Target: histidine triad nucleotide binding protein.

Target sequence: MRNTPNPCPFCAKIEDGTAEYVPVYNAVHFVPLNPVTEGHRLFVPDWHARHPNATATSEAMGAAVRWAASHLPDDAEYNLITSNGAAATQTVEHLHVHLVPRRPGDGLLLPWGGPR

Starting binder: SLRKILKKEFKKFVKENKIPKKFQEDLKKRAQRLFNWLKRYFKKNPEISEKEREEILLFILGNFFAGYPLQLVDDPEYSKIYKKANQ

This is the structural model for those sequences.
């Protein structure tokens, strides 16, 4: 049992049993508190893993890819984003991958999308 | 039964991979969460026969457990075992 003296909201979600597994992965998924687009989901390892962690990243990303292939239409458009560190705007230490569905005109910015 | 399969596969995996005792309770708890999720999946899909359910459980557990040793690479005791196995 991992000891987490500071509460982790993703660990709490895992422990209350409401998150869904992606079969064969050590990862679960759920809707974030403040979704940025319709269909936004988080994929997280089912243990408290932090960046950098190649194993945890691979489990969460693999789960996201597998879930998307199984549950989204073939022509679905989305980003898969994981952020390592404060410079990348990470605020929750529990490693996670965002699946962010995209639609024309949705207004979301990407690192390369903002000329003057 | 599905529970007997879970227990047998957990014990087999722990022995074959020399999982340190301090991690065995964590692995067991996580495997039980996966198992509970899988039982809900089977309830939603009653056409899946008991024989098929056992086969699916074995497949899923095998892959789920196979990912576990790499999660321990930062642990000094397990890291030593992992490095030896990869030489």
């Amino acid at each position: 049992m991992r000891n987490t003296p500071n509460p982790c909201p993703f660990c709490a979600k895992i422990e209350d049993g409401t998150a869904e597994y992606v079969p064969v992965y050590n990862a679960v998924h759920f809707v974030p508190l403040n979704p940025v687009t319709e269909g936004h989901r988080l994929f997280v390892p089912d243990w408290h893993a932090r960046h950098p962690n190649a194993t945890a990243t691979s489990e969460a990303m693999g789960a996201a890819v597998r879930w998307a292939a199984s549950h989204l239409p073939d022509d679905a458009e989305y980003n898969l984003i994981t952020s390592n560190g404060a410079a990348a705007t990470q605020t929750v230490e529990h490693l996670h991958v965002h699946l962010v569905p995209r639609r024309p005109g949705d207004g979301l910015l990407l690192p390369w999308g903002g000329p003057r | 039964s599905l529970r007997k399969i879970l227990k047998k596969e957990f014990k087999k995996f722990v022995k074959e991979n020399k999982i340190p005792k301090k991690f065995q309770e964590d692995l067991k708890k996580r495997a039980q969460r996966l198992f509970n999720w899988l039982k809900r999946y089977f309830k939603k899909n009653p056409e899946i026969s008991e024989k098929e359910r056992e086969e699916i459980l074995l497949f899923i557990l095998g892959n789920f457990f196979a990912g576990y040793p790499l999660q321990l690479v930062d642990d000094p005791e397990y890291s030593k075992i992992y490095k030896k196995a990869n030489q």

All structures and binding effects described here are computed predictions, and none has been measured.

## Variant 1: Arg30→Met

Q: Does the binder mutation Arg30→Met weaken or strengthen its grip on the target?

A: It is predicted to weaken it. Arg30, in helix 2, forms a salt bridge with target Asp46 and lies against target Trp47. With methionine, no reliable binding pose emerges, plausibly because a neutral side chain cannot replace the charge pair. The starting binder remains the parent, the best design so far, on which the next variant is built.

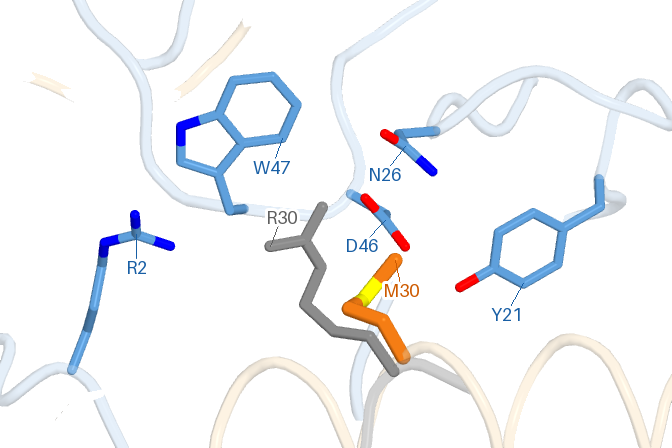
Arg30→Met overlaid on the parent's pose, with the old side chain gray, the new one orange and target residues, including Asp46 and Trp47, blue. Each close-up shows one of several predicted models, with close polar atoms joined by dashes; some don't hold up in repeat predictions, and the text doesn't count them.

## Variant 2: Trp37→His and Lys39→Leu

Q: Trp37→His together with Lys39→Leu would impair recognition of the target. True?

A: True, recognition is predicted to suffer. In helix 2, Trp37 hydrogen-bonds to target Glu20 and rests against target Glu20, Tyr21 and Pro23, while Lys39 makes no lasting contact. The variant cannot be placed with confidence. Shrinking the large ring is the likelier cause, but the two mutations are not separated here. Neither is kept.

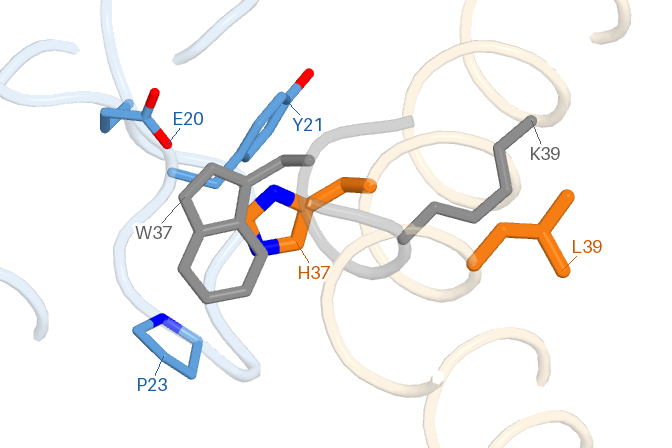
Trp37→His and Lys39→Leu, with target Glu20, Tyr21 and Pro23.

## Variant 3: Arg30→Asn and Trp37→Val

Q: A colleague thinks the variant with Arg30→Asn and Trp37→Val binds more poorly than the parent. Is that so?

A: Yes, according to the prediction, and both are dropped. Asparagine lacks the charge that pairs with target Asp46, and valine cannot donate tryptophan's side-chain hydrogen bond to target Glu20. No dependable pose is found, and either loss could be responsible.

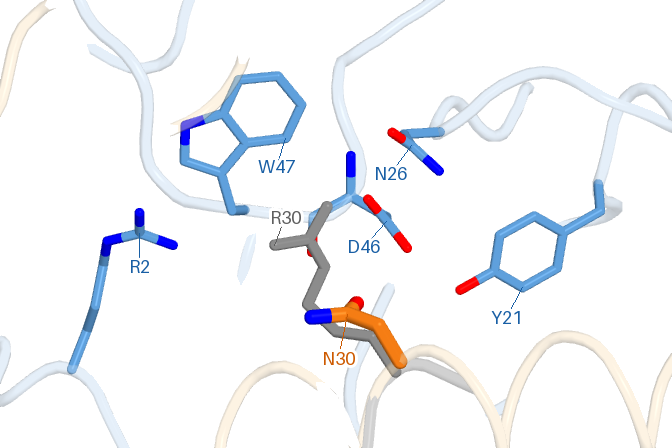
Arg30→Asn overlaid on the parent's pose, near target Asp46 and Trp47.

## Variant 4: Arg33→Tyr

Q: Does Arg33→Tyr loosen or tighten the binder's hold?

A: It loosens the predicted hold, so the parent stands. Arg33, in helix 2, lies along target Ile14 and Tyr21, whereas the tyrosine variant has no settled pose. A rigid ring may fit poorly where a flexible, charged chain sits.

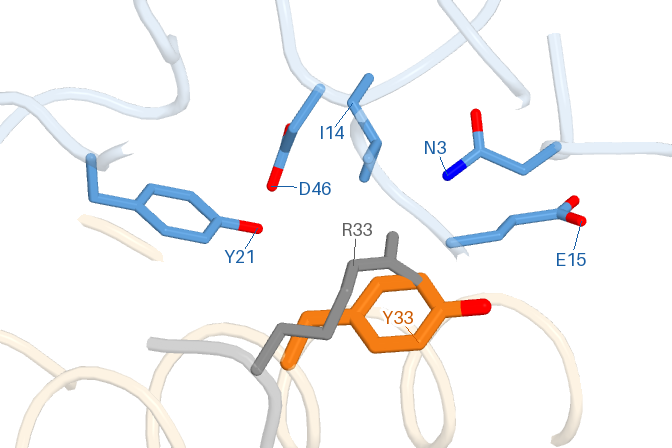
Arg33→Tyr, with target Ile14, Glu15 and Tyr21.

## Variant 5: Tyr41→Gln

Q: Tyr41→Gln would impair recognition. True?

A: Not true; predicted recognition improves. Tyr41, in helix 2, has no consistent contact with the target, and glutamine only grazes target Glu20. A smaller polar side chain may suit this edge of the interface, though so faint a contact hardly explains the gain. This variant becomes the parent.

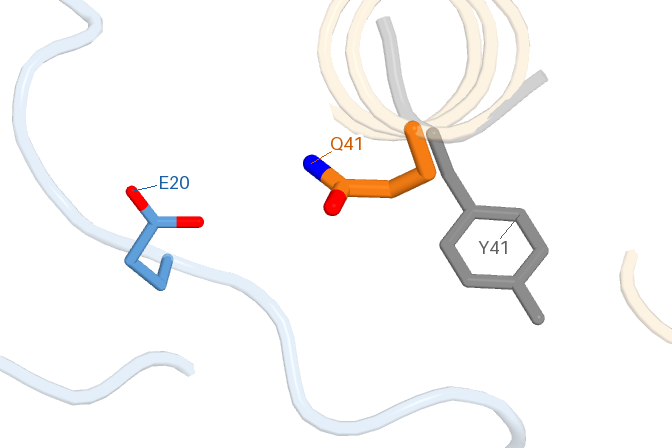
Tyr41→Gln, with target Glu20.

## Variant 6: Arg30→Tyr

Q: Is it true that the Arg30→Tyr variant binds more poorly than the new parent?

A: Yes, it is predicted to bind far more poorly. The parent's salt bridge to target Asp46 and packing against target Trp47 give way to an uncertain pose. Methionine and tyrosine both offer packing surface without positive charge, which suggests that the charge matters. Arg30 stays.

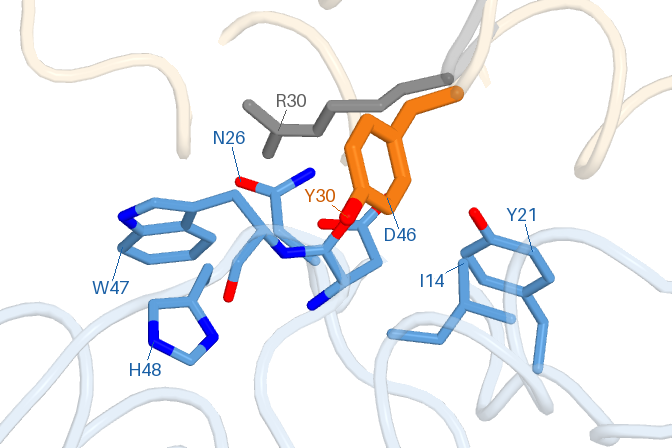
Arg30→Tyr overlaid on the parent's pose, near target Asp46, Trp47 and His48.

## Variant 7: Trp37→Ala

Q: Does Trp37→Ala weaken or strengthen the grip?

A: It weakens the computed grip and is discarded. A methyl group can neither cover target Tyr21 and Pro23 as tryptophan does nor hydrogen-bond to target Glu20, and no trustworthy pose results. This single mutation supports the idea that losing Trp37 contributes to the outcomes of variants 2 and 3.

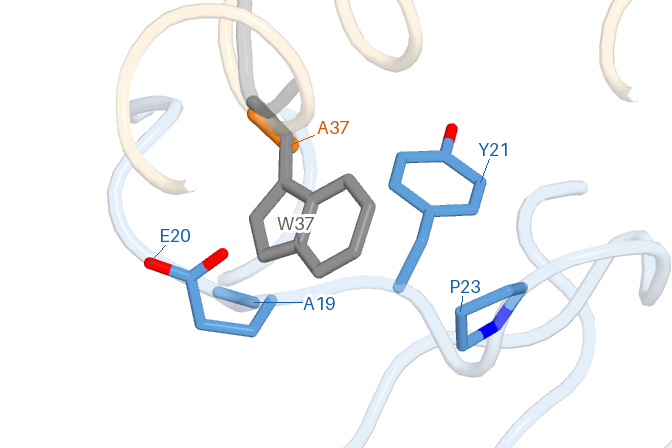
Trp37→Ala, with target Ala19, Glu20, Tyr21 and Pro23.

## Variant 8: Phe64→Pro

Q: Phe64→Pro would impair recognition. True?

A: True, and the predicted loss is large. Phe64, in helix 3, touches target Asn26 and Asp46 and makes a backbone hydrogen bond to that asparagine. The variant has no convincing pose. Proline removes the ring and lacks a backbone NH, so it probably distorts the helix as well. The parent is unchanged.

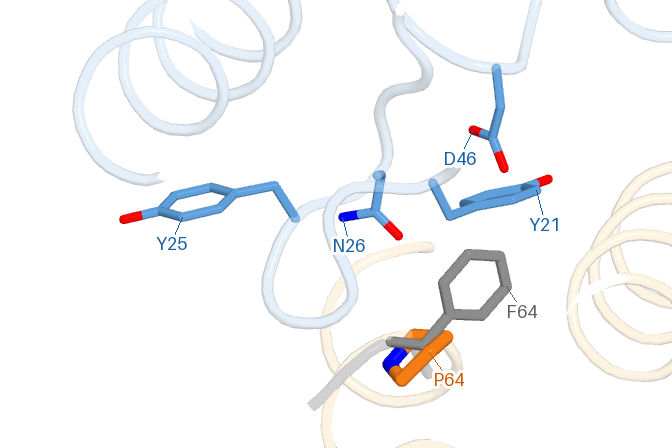
Phe64→Pro, with target Tyr25, Asn26 and Asp46.

## Variant 9: Asp74→Glu

Q: A colleague expects the Asp74→Glu variant to bind more poorly than the parent. Does it?

A: No, predicted binding is comparable. Asp74, in helix 3, both hydrogen-bonds to target Thr55 and sits against it. Glutamate loses the packing but retains hydrogen bonding, so an acid of either length appears to serve. With nothing gained, Asp74 stays.

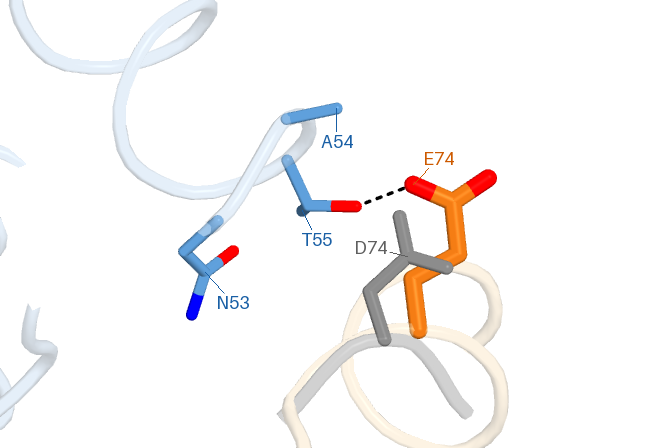
Asp74→Glu, with target Asn53, Ala54 and Thr55.

## Variant 10: Gln71→Ala

Q: Does Gln71→Ala strengthen or weaken the binder's hold?

A: It weakens the modelled hold and is not kept. Gln71, in helix 3, contacts target Asn26 and Trp47, hydrogen-bonding to the former, while alanine retains only the tryptophan contact. Binder Arg30 gains a hydrogen bond to target Asn26, but binder Arg40 loses one to the backbone of target Gly17. The rearrangement apparently does not make up for the shorter side chain.

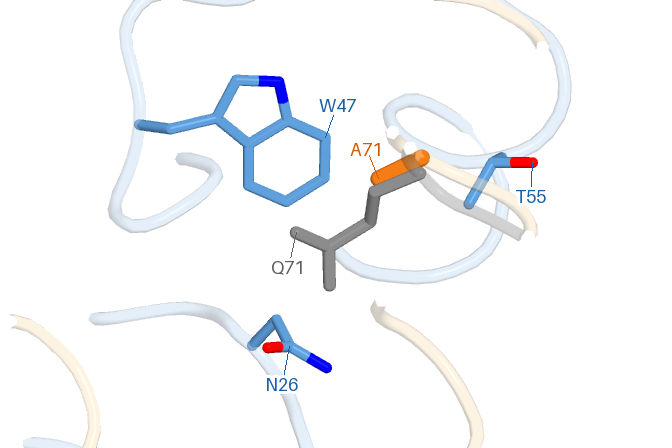
Gln71→Ala, with target Asn26, Trp47 and Thr55.

## Variant 11: Arg33→Leu

Q: Arg33→Leu would impair recognition. True?

A: True, the prediction is for poorer recognition, and Arg33 stays. Leucine meets target Ile14 and Tyr21 just as arginine does, so the contacts do not explain the drop. Arginine's charge may help near target Glu15, an inference that also fits the tyrosine result.

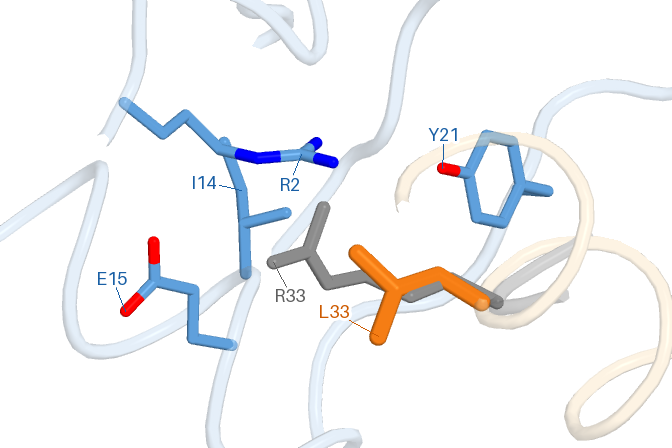
Arg33→Leu, with target Ile14, Glu15 and Tyr21.

## Variant 12: Glu77→Arg

Q: Does the Glu77→Arg variant bind more poorly than the parent, as a colleague suspects?

A: Yes, predicted binding is weaker, and the mutation is dropped. Neither side chain at this helix 4 position holds a contact with the target. Reversing the charge may have an indirect cost, but the interface shows no cause.

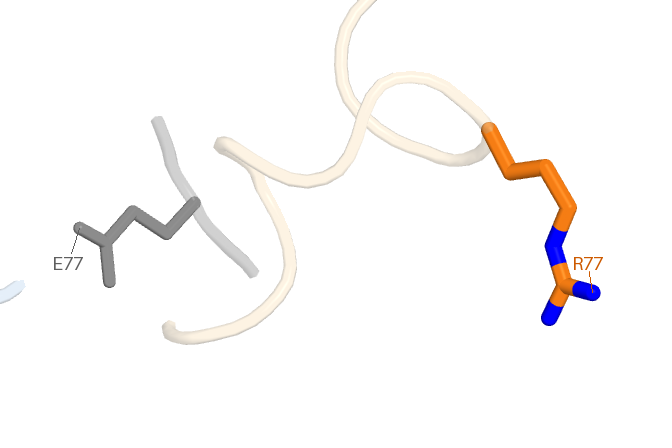
Glu77→Arg, with the parent overlaid on the variant's pose and no target residue near enough to draw.

## Variant 13: Tyr68→Lys

Q: Does Tyr68→Lys weaken or strengthen the grip?

A: It is expected to weaken it, so the parent stands. Tyr68, in helix 3, only brushes target Asn26, yet with lysine the pose becomes uncertain. That light contact explains little, and the ring may instead help support the binder's own structure.

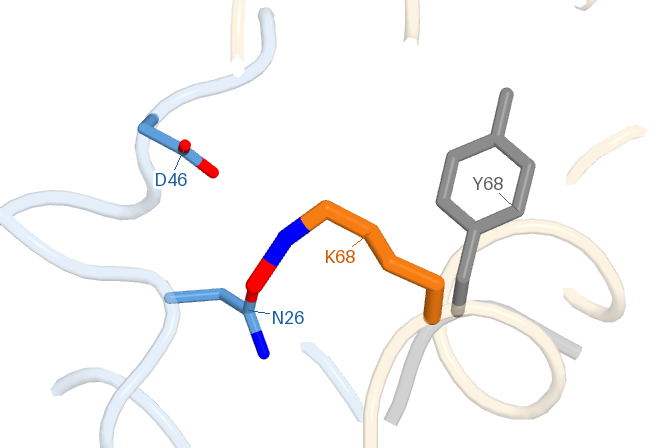
Tyr68→Lys, with target Asn26 and Asp46.

## Variant 14: Phe23→Leu and Leu72→Ile

Q: Phe23→Leu together with Leu72→Ile would impair recognition. True?

A: Not true; recognition is predicted to improve, and this variant becomes the parent. Neither binder position 23 in helix 2 nor 72 in helix 3 engages the target steadily, before or after. Binder Phe64 and Gln71 even lose their hydrogen bonds to target Asn26, and Phe64 stops touching target Asp46, so the contacts do not account for the gain. Better packing within the binder is possible, but neither mutation can be credited alone.

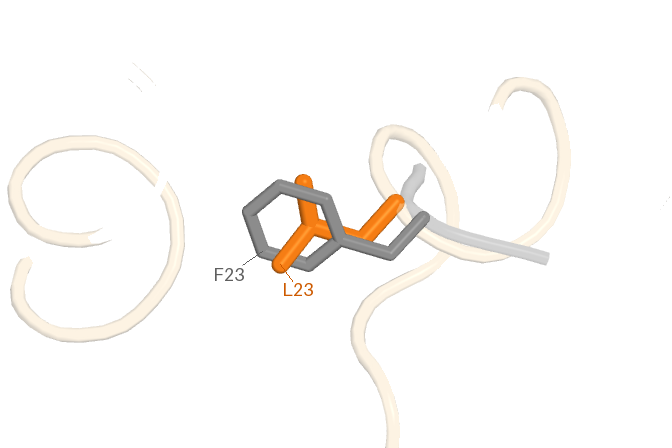
Phe23→Leu, with no target residue near enough to draw.

## Variant 15: Phe64→Tyr

Q: A colleague thinks the Phe64→Tyr variant binds more poorly than the parent. Is that so?

A: No, it is predicted to bind more strongly and becomes the parent. Phe64 at this stage touches only target Asn26. Tyrosine lies against target Tyr25, Asn26 and Asp46, restores the backbone hydrogen bond to Asn26 and adds a hydrogen bond to Asp46. Binder Leu70 also settles against target Thr55. The likely advantage is that tyrosine keeps the ring while offering a hydroxyl to a nearby carboxylate.

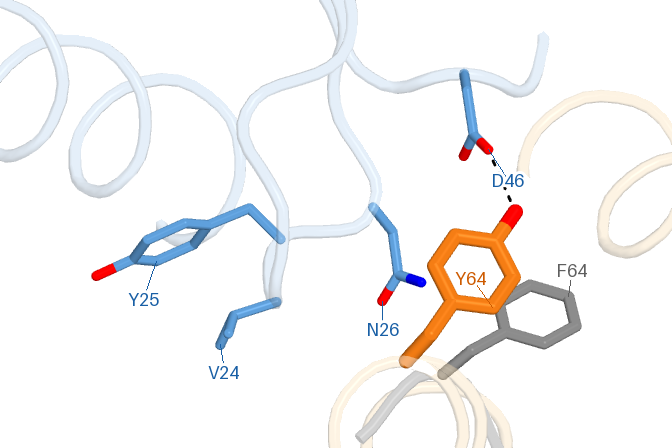
Phe64→Tyr, with target Val24, Tyr25, Asn26 and Asp46.

## Variant 16: Asp75→His

Q: Does Asp75→His loosen or tighten the binder's hold?

A: It loosens the computed hold and is discarded. Asp75, in a binder loop, hydrogen-bonds to target Trp47 and Asn53. Histidine makes no lasting contact, and binder Tyr78 also loses its packing against target Trp47. The compact carboxylate probably accepts hydrogen bonds in a geometry that the ring cannot match.

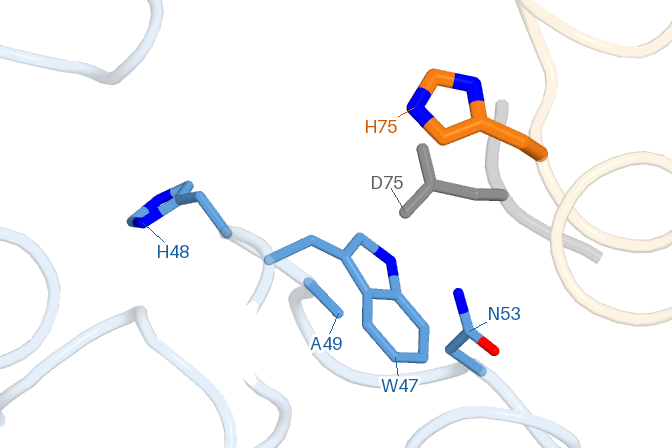
Asp75→His, with target Trp47, His48, Ala49 and Asn53.

## Variant 17: Arg33→Tyr

Q: In the current parent, Arg33→Tyr would impair recognition. True?

A: True, predicted recognition falls sharply. Arg33 now touches only target Ile14, yet tyrosine again leaves the binder without a reliable pose. As in variants 4 and 11, arginine seems to contribute more than its packing shows, perhaps through its charge. The mutation is not kept.

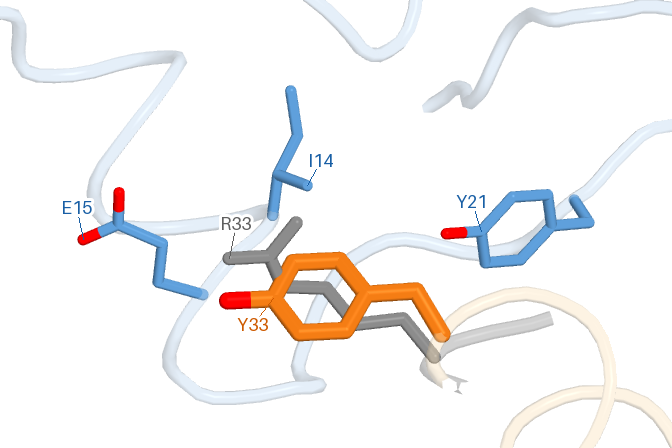
Arg33→Tyr overlaid on the parent's pose, near target Ile14, Glu15 and Tyr21.

## What the target wants

The best design carries Phe23→Leu, Tyr41→Gln, Phe64→Tyr and Leu72→Ile. It is predicted to bind far better than the starting binder, and its interface is modelled with confidence.

Final binder: SLRKILKKEFKKFVKENKIPKKLQEDLKKRAQRLFNWLKRQFKKNPEISEKEREEILLFILGNYFAGYPLQIVDDPEYSKIYKKANQ

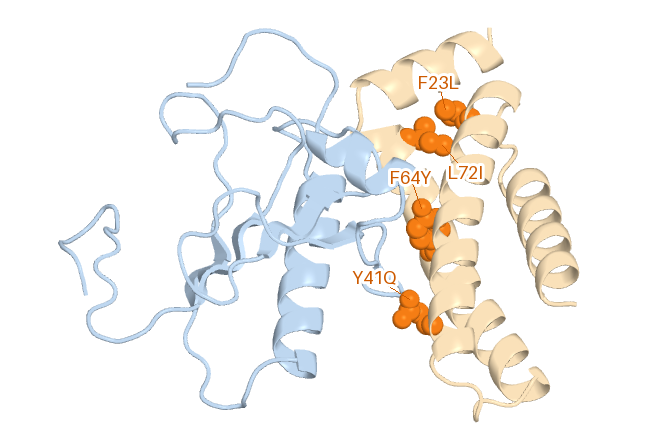
The final complex, with the target pale blue, the binder pale orange and the side chains that differ from the start as orange spheres.

On binder helix 2, the predictions favor arginine at 30 to pair with target Asp46, arginine at 33 beside target Ile14, and tryptophan at 37 to hydrogen-bond to target Glu20 and cover target Tyr21 and Pro23. At the edge of the interface, they prefer glutamine to tyrosine at 41.

On helix 3 and the following loop, they favor tyrosine at 64 for target Asn26 and Asp46, glutamine over alanine at 71, either acid at 74 for target Thr55, and aspartate at 75 for target Trp47 and Asn53. Binder Leu34, Phe59, Ile60 and Asn63 cover the largely nonpolar target patch of Tyr21, Pro23 and Val24, though no variant tests them. Away from the target, binder Leu23 and Ile72 are favored as a pair.

The predictions argue against neutral residues at binder positions 30 and 33, a smaller side chain at 37, proline at 64 and histidine at 75. They also disfavor lysine at 68 and arginine at 77, so a position with little or no target contact is not necessarily free to change.